# Side-chain replacements in a minibinder against an MmcQ/YjbR family protein

The target was an MmcQ/YjbR family DNA-binding protein.

Target sequence: MSRELVNEICAAQPGAEWSDPWGGGHDCWKIGGKTFAVTGAVGTHVSVKTDSVEMAEFLIETGVAERAAYLHRSWVALPLDSAPDELAHRIRHSYRLVRGALPKKVQATLPSL

Starting binder sequence: MSREEIRERFIEMLEEALRRARDPRVRRLLRKAIEFSKEDLEITISATLKILLHILKKAKAAGDYELMDYVIRLAGEILGEYPGFREVLREV

In silico complex, binder last:
């Protein structure tokens, strides 16, 4: 299942930690305490961070992704039926962005890339 | 052809399409697509095909059938071996 694939990709990211903050069907993946991917309880999309509002808007305009409700405008929601390599690319990219924005001291405590 | 070569050739096609495009909305889309494709070094074939479809639909809406023919021909040289390319053509 595509949700299982998303979770496998997320779990493979060095130092990734899983949680279900609302106790019912969410998959929230964090690095250094910051979320890089989240699948909601309904489970039709995975939300991930992009480089900028402009990149997010382009992905949405072209139909690669959708608006990630309740998240900053630089985030997008990918349908879980997106191509497996697109899911992997966007999740890995979000992970790198979120990890790279952590304080350097925190980054030094994480497993190597 | 490697993914990097596909990306580079796709960018070249988009740049030529921009020189040919007449409608301001299509031109704006092409500029955005060029910028995005240059910035996303690991752009997937799936995303590239979706961008292509969106461009073709905008050109069709503008009535620029010459641009559509050009883009389809060049994209076929770059992406024609991927099954998704036929799906793009069906969806236009």

All structures and binding changes described here were predicted computationally, not measured.

## 1. Phe36 to Leu and Glu39 to Thr

The first variant carried two replacements in the binder's second helix, Phe36 to Leu and Glu39 to Thr. Phe36 lay against Met55, Phe58 and Leu59 of the target, while Glu39 only grazed Met55.

Introducing the pair sharply lowered predicted affinity, and the starting design remained the running best. Leu36 kept target Met55 and Phe58 but no longer reached Leu59, and Thr39 still just brushed Met55. Binder Leu29 gained contact with Phe58, while binder Lys32 lost its salt bridge to target Glu61. Leucine probably covered this hydrophobic patch less fully than an aromatic ring, although the threonine may have contributed.

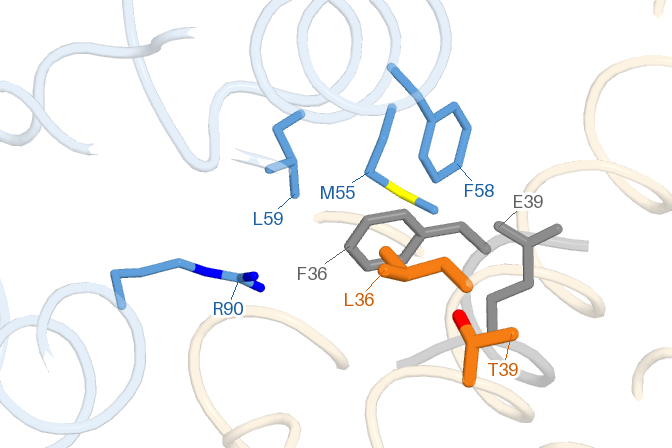
Phe36 to Leu and Glu39 to Thr near target Met55, Phe58, Leu59 and Arg90, with old side chains in gray, new ones in orange and target residues in blue. Dashes in these pictures mark polar contacts in a single prediction; the text follows the consensus of the predictions, so the two can differ.

## 2. Ser46 to Leu and Lys50 to Tyr

In the binder's third helix, Ser46 lightly touched target Ala83 and Lys50 rested against target Val64. These became leucine and tyrosine, respectively.

The combination was a large predicted loss for binding. The variant could not be placed reliably on the target, so its contacts were unknown. Both new side chains were bulkier and may have crowded the target loops they faced.

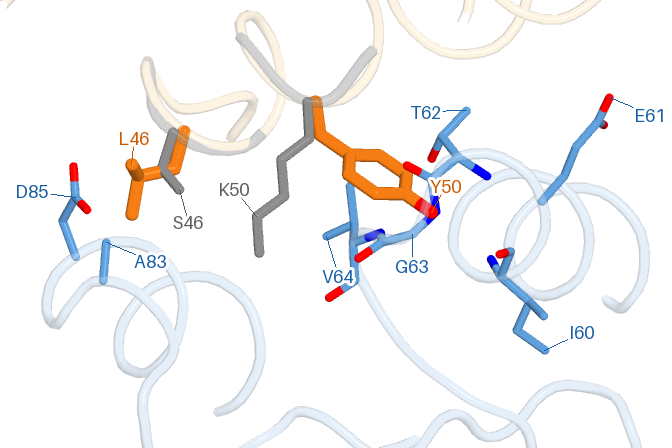
Ser46 to Leu and Lys50 to Tyr, overlaid on the earlier design's pose near target Thr62, Gly63, Val64 and Ala83.

## 3. Tyr82 to Asp

Tyr82, a binder loop residue with no consistent target contact, was replaced by aspartate.

Predicted affinity was higher than that of the running best, and the replacement was carried forward. Asp82 made no lasting contact either, so the interface did not explain the gain. An indirect effect on the binder's own conformation was one possibility.

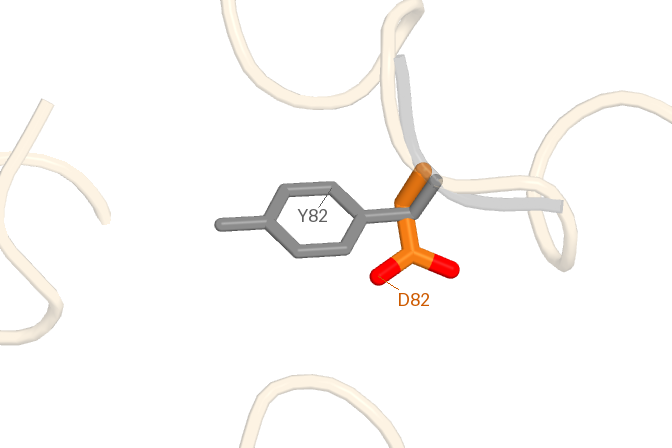
Tyr82 to Asp, with no target residue close enough to be drawn.

## 4. Ala33 to Ile

Ala33, in the binder's second helix, sat against the ring of target Phe58. This variant replaced it with isoleucine.

The modelled effect was to reduce binding greatly. Ile33 still met Phe58, and binder His54 gained a hydrogen bond to the backbone of target Glu61, but binder Phe36 exchanged target Leu59 for Glu54. The branched side chain probably needed more room than was available, shifting Phe36 away from part of its hydrophobic patch.

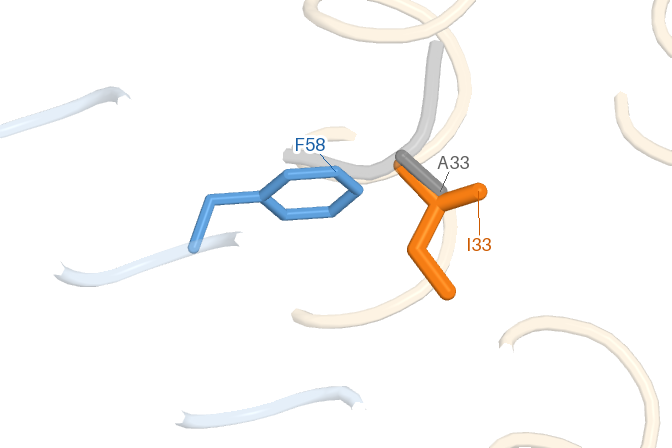
Ala33 to Ile beside target Phe58.

## 5. Lys50 to Pro and His54 to Tyr

Lys50 to Pro was combined with His54 to Tyr, one turn further along the binder's third helix. The lysine contacted target Val64, and the histidine lay against target Glu61 and Thr62.

Introducing these replacements lowered predicted affinity steeply, and no dependable bound arrangement emerged. Proline cannot donate a backbone hydrogen bond and may have distorted the helix, but the larger ring at position 54 could also have been responsible.

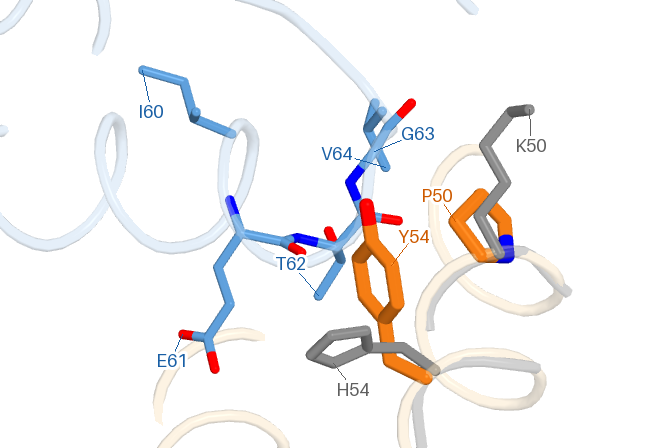
Lys50 to Pro and His54 to Tyr, overlaid on the earlier design's pose near target Glu61, Thr62 and Val64.

## 6. Lys32 to Ser and Ser46 to Asp

This variant paired Lys32 to Ser with Ser46 to Asp. Lys32, in the binder's second helix, lay along target Phe58 and formed a salt bridge with Glu61, while Ser46 skimmed target Ala83 and Asp85.

The pair was a major loss for computed binding. Ser32 retained the Phe58 contact but not the salt bridge, which binder Arg28 took over, and Asp46 settled against Ala83. Arg28 may have been an imperfect substitute, or the new negative charge may have been repelled by target Asp85.

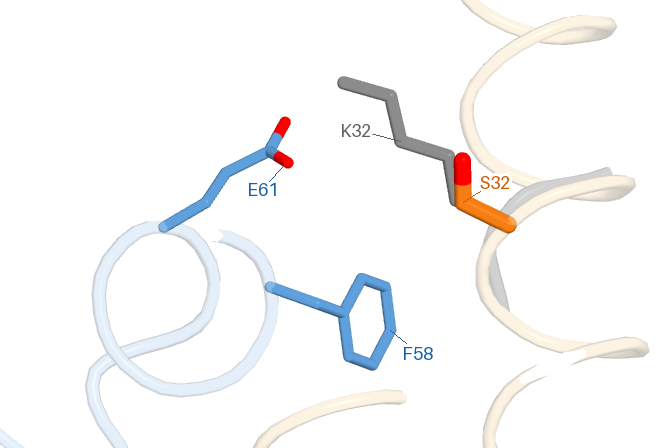
Lys32 to Ser beside target Phe58 and Glu61.

## 7. Ala33 to Met and Glu42 to Asp

Ala33 to Met changed the binder residue facing target Phe58. It came with Glu42 to Asp, in the loop between the second and third helices, where the glutamate formed a salt bridge with target Arg96.

Against the running best, predicted affinity was far lower. Met33 only grazed Phe58, and Asp42 lost Arg96 and merely brushed target His89. Binder Asp40 also stopped packing against His89, while binder Arg28 paired with target Glu61. Aspartate kept the charge but was probably too short to reach Arg96, and methionine may have fitted poorly in the space left by alanine.

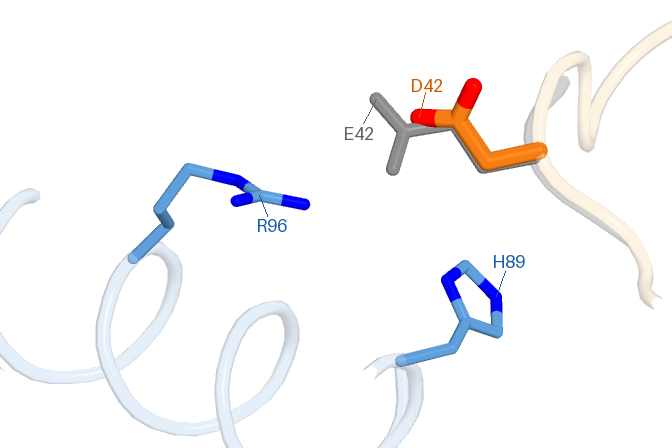
Glu42 to Asp near target His89 and Arg96.

## 8. Ala47 to Leu

Ala47, in the binder's third helix, contacted target Val64 and was replaced by leucine.

This replacement alone markedly reduced predicted binding, leaving the position of the binder uncertain. Although leucine suits a valine partner chemically, the helix probably approached the target too closely here to accommodate it.

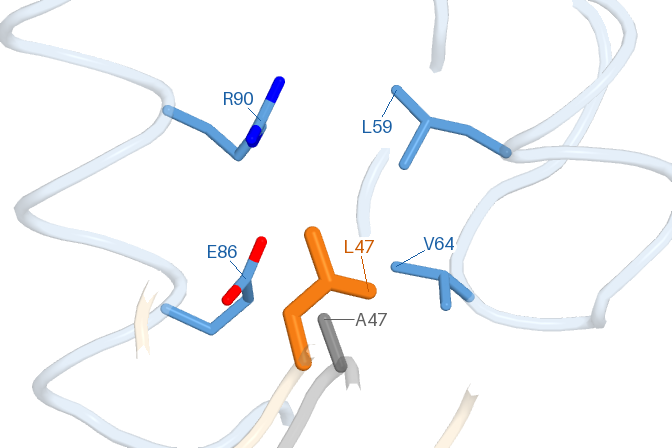
Ala47 to Leu among target Leu59, Val64, Glu86 and Arg90.

## 9. Asp40 to Tyr

Binder Asp40, in the loop after the second helix, lay against target His89, hydrogen-bonded to it and formed a salt bridge with Arg90. It was replaced by tyrosine.

Introducing tyrosine lowered modelled affinity substantially. Tyr40 touched target Met55 and Arg90 and hydrogen-bonded to the arginine, but the salt bridge and the His89 interactions disappeared. Binder Phe36 again moved from target Leu59 to Glu54. A large neutral ring apparently could not substitute for a compact carboxylate that engaged both His89 and Arg90.

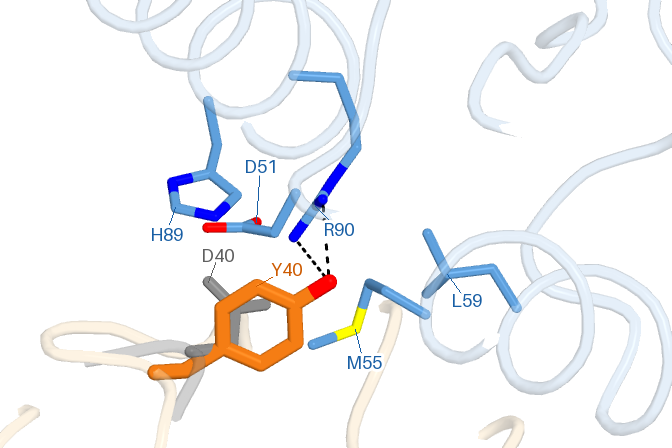
Asp40 to Tyr near target Met55, His89 and Arg90.

## 10. Glu42 to Thr and Thr44 to Leu

The same binder loop received Glu42 to Thr and Thr44 to Leu. Glu42 paired with target Arg96, while Thr44 nestled against target Asp85, Glu86 and His89 and hydrogen-bonded to Glu86.

Together they were a heavy predicted loss for binding, and the complex could not be modelled with confidence. Removing both a charge and a hydroxyl group probably left the loop poorly matched to this polar surface, though the two effects could not be separated.

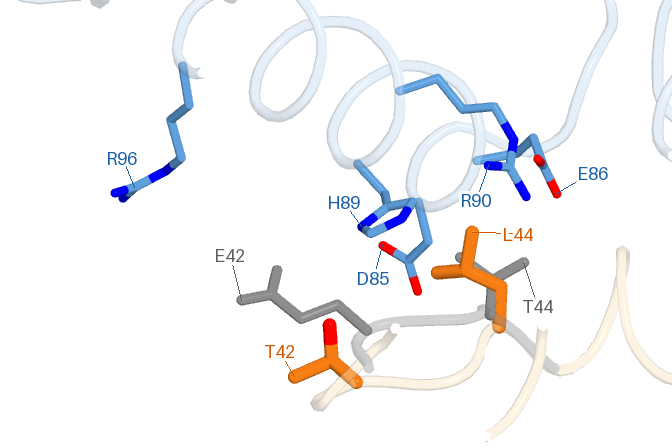
Glu42 to Thr and Thr44 to Leu near target Asp85, Glu86, His89 and Arg96.

## 11. Glu39 to His and Met68 to Leu

Glu39 to His was combined with Met68 to Leu. In the running best, binder Glu39 lay against target Met55, whereas Met68, in the fourth helix, had no persistent target contact.

This variant's predicted affinity was higher, and it became the running best, retaining Asp82. His39 kept Met55 and also contacted and hydrogen-bonded to target Asp51, while Leu68 stayed out of the interface. Exchanging a negative charge for a hydrogen-bond donor near Asp51 plausibly helped, but an indirect contribution from Leu68 could not be excluded.

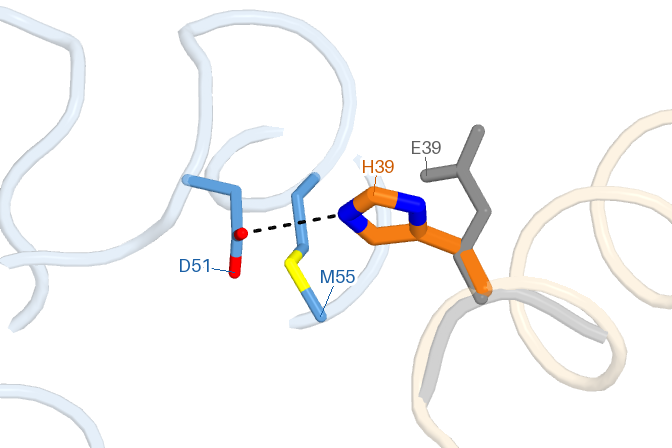
Glu39 to His beside target Asp51 and Met55.

## 12. Asp40 to Met

Binder Asp40, still engaged with target His89 and Arg90, was replaced by methionine.

The computed effect was a severe reduction in binding, with no reliable placement on the target. Methionine, like tyrosine, was larger than aspartate and uncharged, which reinforced the inference that this site favored a small acidic side chain.

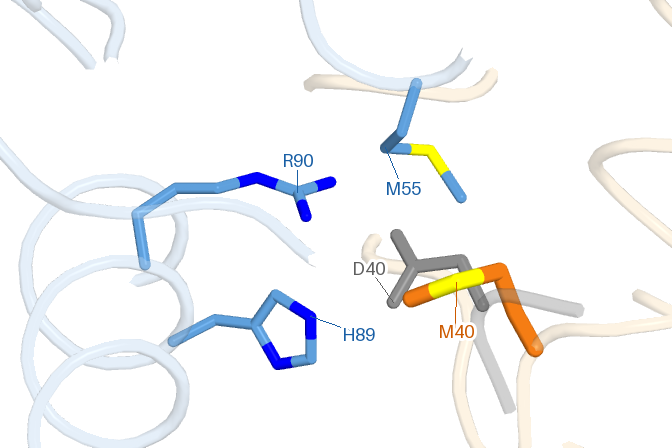
Asp40 to Met near target Met55, His89 and Arg90.

## 13. Asp40 to Thr and Lys50 to Gln

Asp40 to Thr altered the binder's partner for target His89 and Arg90, and Lys50 to Gln altered a residue resting on target Val64.

Introducing both greatly lowered predicted affinity and left the binding mode unresolved. Threonine was small and polar but could not form the salt bridge. Given the other results at position 40, that might have sufficed to explain the loss, so little could be concluded about Gln50.

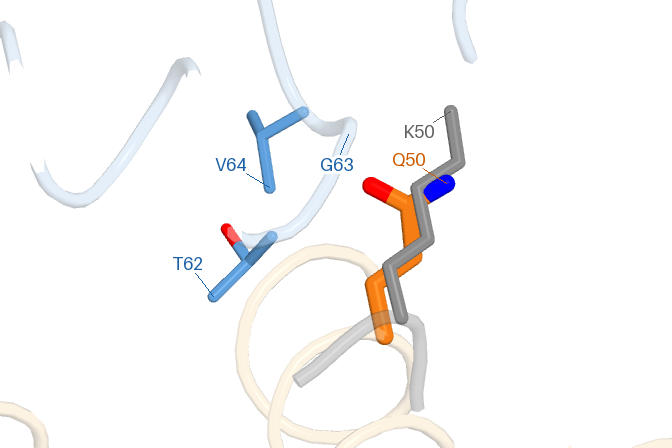
Lys50 to Gln beside target Thr62, Gly63 and Val64.

## 14. His39 to Gln

Binder His39, which touched target Met55 and hydrogen-bonded to Asp51, was replaced by glutamine.

The replacement was predicted to be roughly binding-neutral, and the running best kept histidine. Gln39 retained Met55 but lost the interactions with Asp51, suggesting that the hydrogen bond mattered little. Any benefit at this position may instead have come from removing the glutamate's charge while preserving contact with Met55.

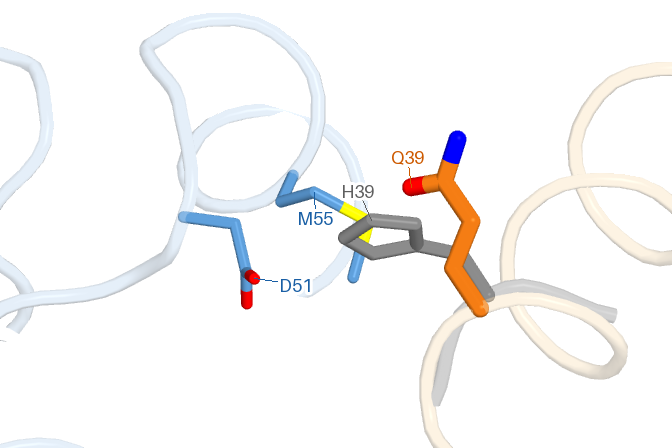
His39 to Gln beside target Asp51 and Met55.

## 15. Glu16 to Arg and His39 to Gln

His39 to Gln, facing target Asp51 and Met55, was next paired with Glu16 to Arg. Glu16 lay in the binder's first helix and had no regular target contact.

Predicted affinity was similar to that of the running best, and neither replacement was retained. Gln39 again touched only Met55, and Arg16 remained outside the interface. Since glutamine alone had behaved similarly, the charge reversal at position 16 appeared to have little effect.

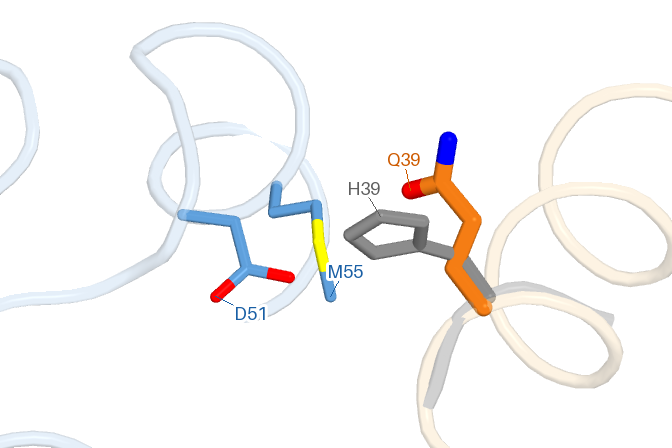
His39 to Gln with target Asp51 and Met55.

## 16. Ala33 to Asp and Glu42 to Ser

This variant combined Ala33 to Asp, opposite target Phe58, with Glu42 to Ser, at the binder's salt bridge to target Arg96.

The pair reduced modelled binding drastically, and no trustworthy complex was obtained. A carboxylate would be poorly suited to the aromatic ring, and serine had neither the charge nor the reach of glutamate. Either could have accounted for the result.

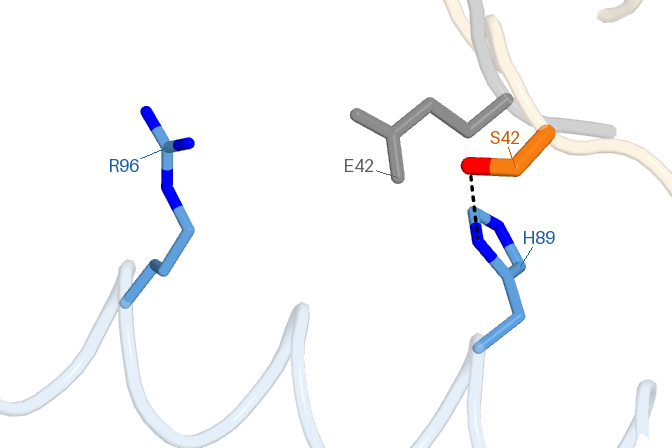
Glu42 to Ser near target His89 and Arg96.

## 17. Ala33 to Met and Ile43 to Thr

Ala33 to Met, again facing target Phe58, was paired with Ile43 to Thr, at a binder loop position that lightly touched target His89.

Introducing the two lowered predicted affinity by a wide margin. Met33 made only glancing contact with Phe58, and Thr43 still just brushed His89. Binder Arg28 replaced Lys32 as the partner of target Glu61, and binder Ile51 gained contact with target Val64. As with the other replacements of Ala33, extra bulk may have disturbed the seating of the helix, although Thr43 could also have played a part.

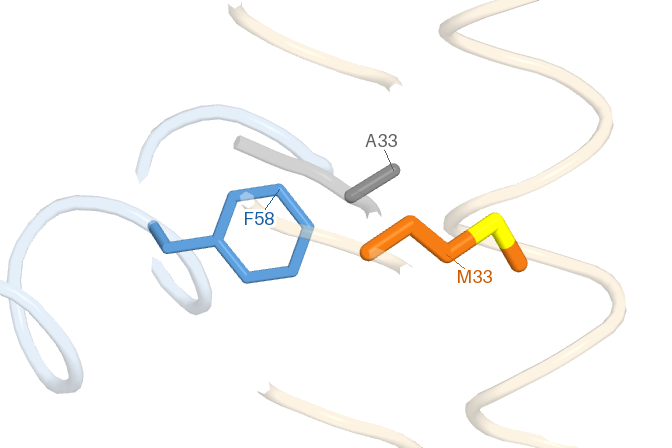
Ala33 to Met beside target Phe58.

## The overall best design

The best design was variant 11, which carried Glu39 to His, Met68 to Leu and Tyr82 to Asp. It was predicted to bind better than the starting design, with a confidently modelled interface.

Final binder sequence: MSREEIRERFIEMLEEALRRARDPRVRRLLRKAIEFSKHDLEITISATLKILLHILKKAKAAGDYELLDYVIRLAGEILGEDPGFREVLREV

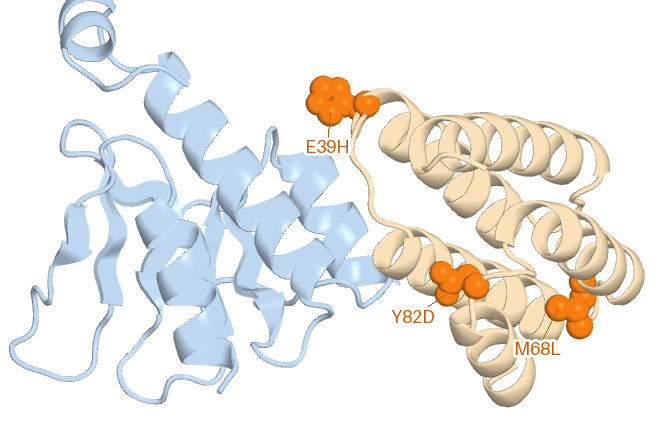
The final complex, with the target in pale blue, the binder in pale orange and side chains that differ from the start as orange spheres.

## What the predictions favored against this target

The predictions favored close hydrophobic packing over target Met55, Phe58, Leu59, Thr62 and Val64. The binder supplied it with aromatic Phe36, aliphatic Ile51 and small side chains at Ala33 and Ala47, where even a single larger replacement was heavily penalized. Lys32, Lys50 and His54 completed this face around target Phe58, Glu61, Thr62 and Val64. These three and Phe36 were changed only alongside other residues, so their individual requirements were less certain.

The neighboring polar surface favored a short acid at binder position 40 for target His89 and Arg90, the best-supported charge requirement. Paired replacements also pointed to a longer acid at position 42 for target Arg96 and a small hydroxyl-bearing residue at position 44 for target Glu86. Position 39, beside target Asp51 and Met55, accepted histidine or glutamine about equally, and both improved variants included a replacement outside the interface.

The predictions argued against adding bulk at binder positions 33 and 47 or removing the charge at position 40. More tentatively, they disfavored shrinking Phe36, shortening Glu42, making position 44 hydrophobic or placing proline in the third helix.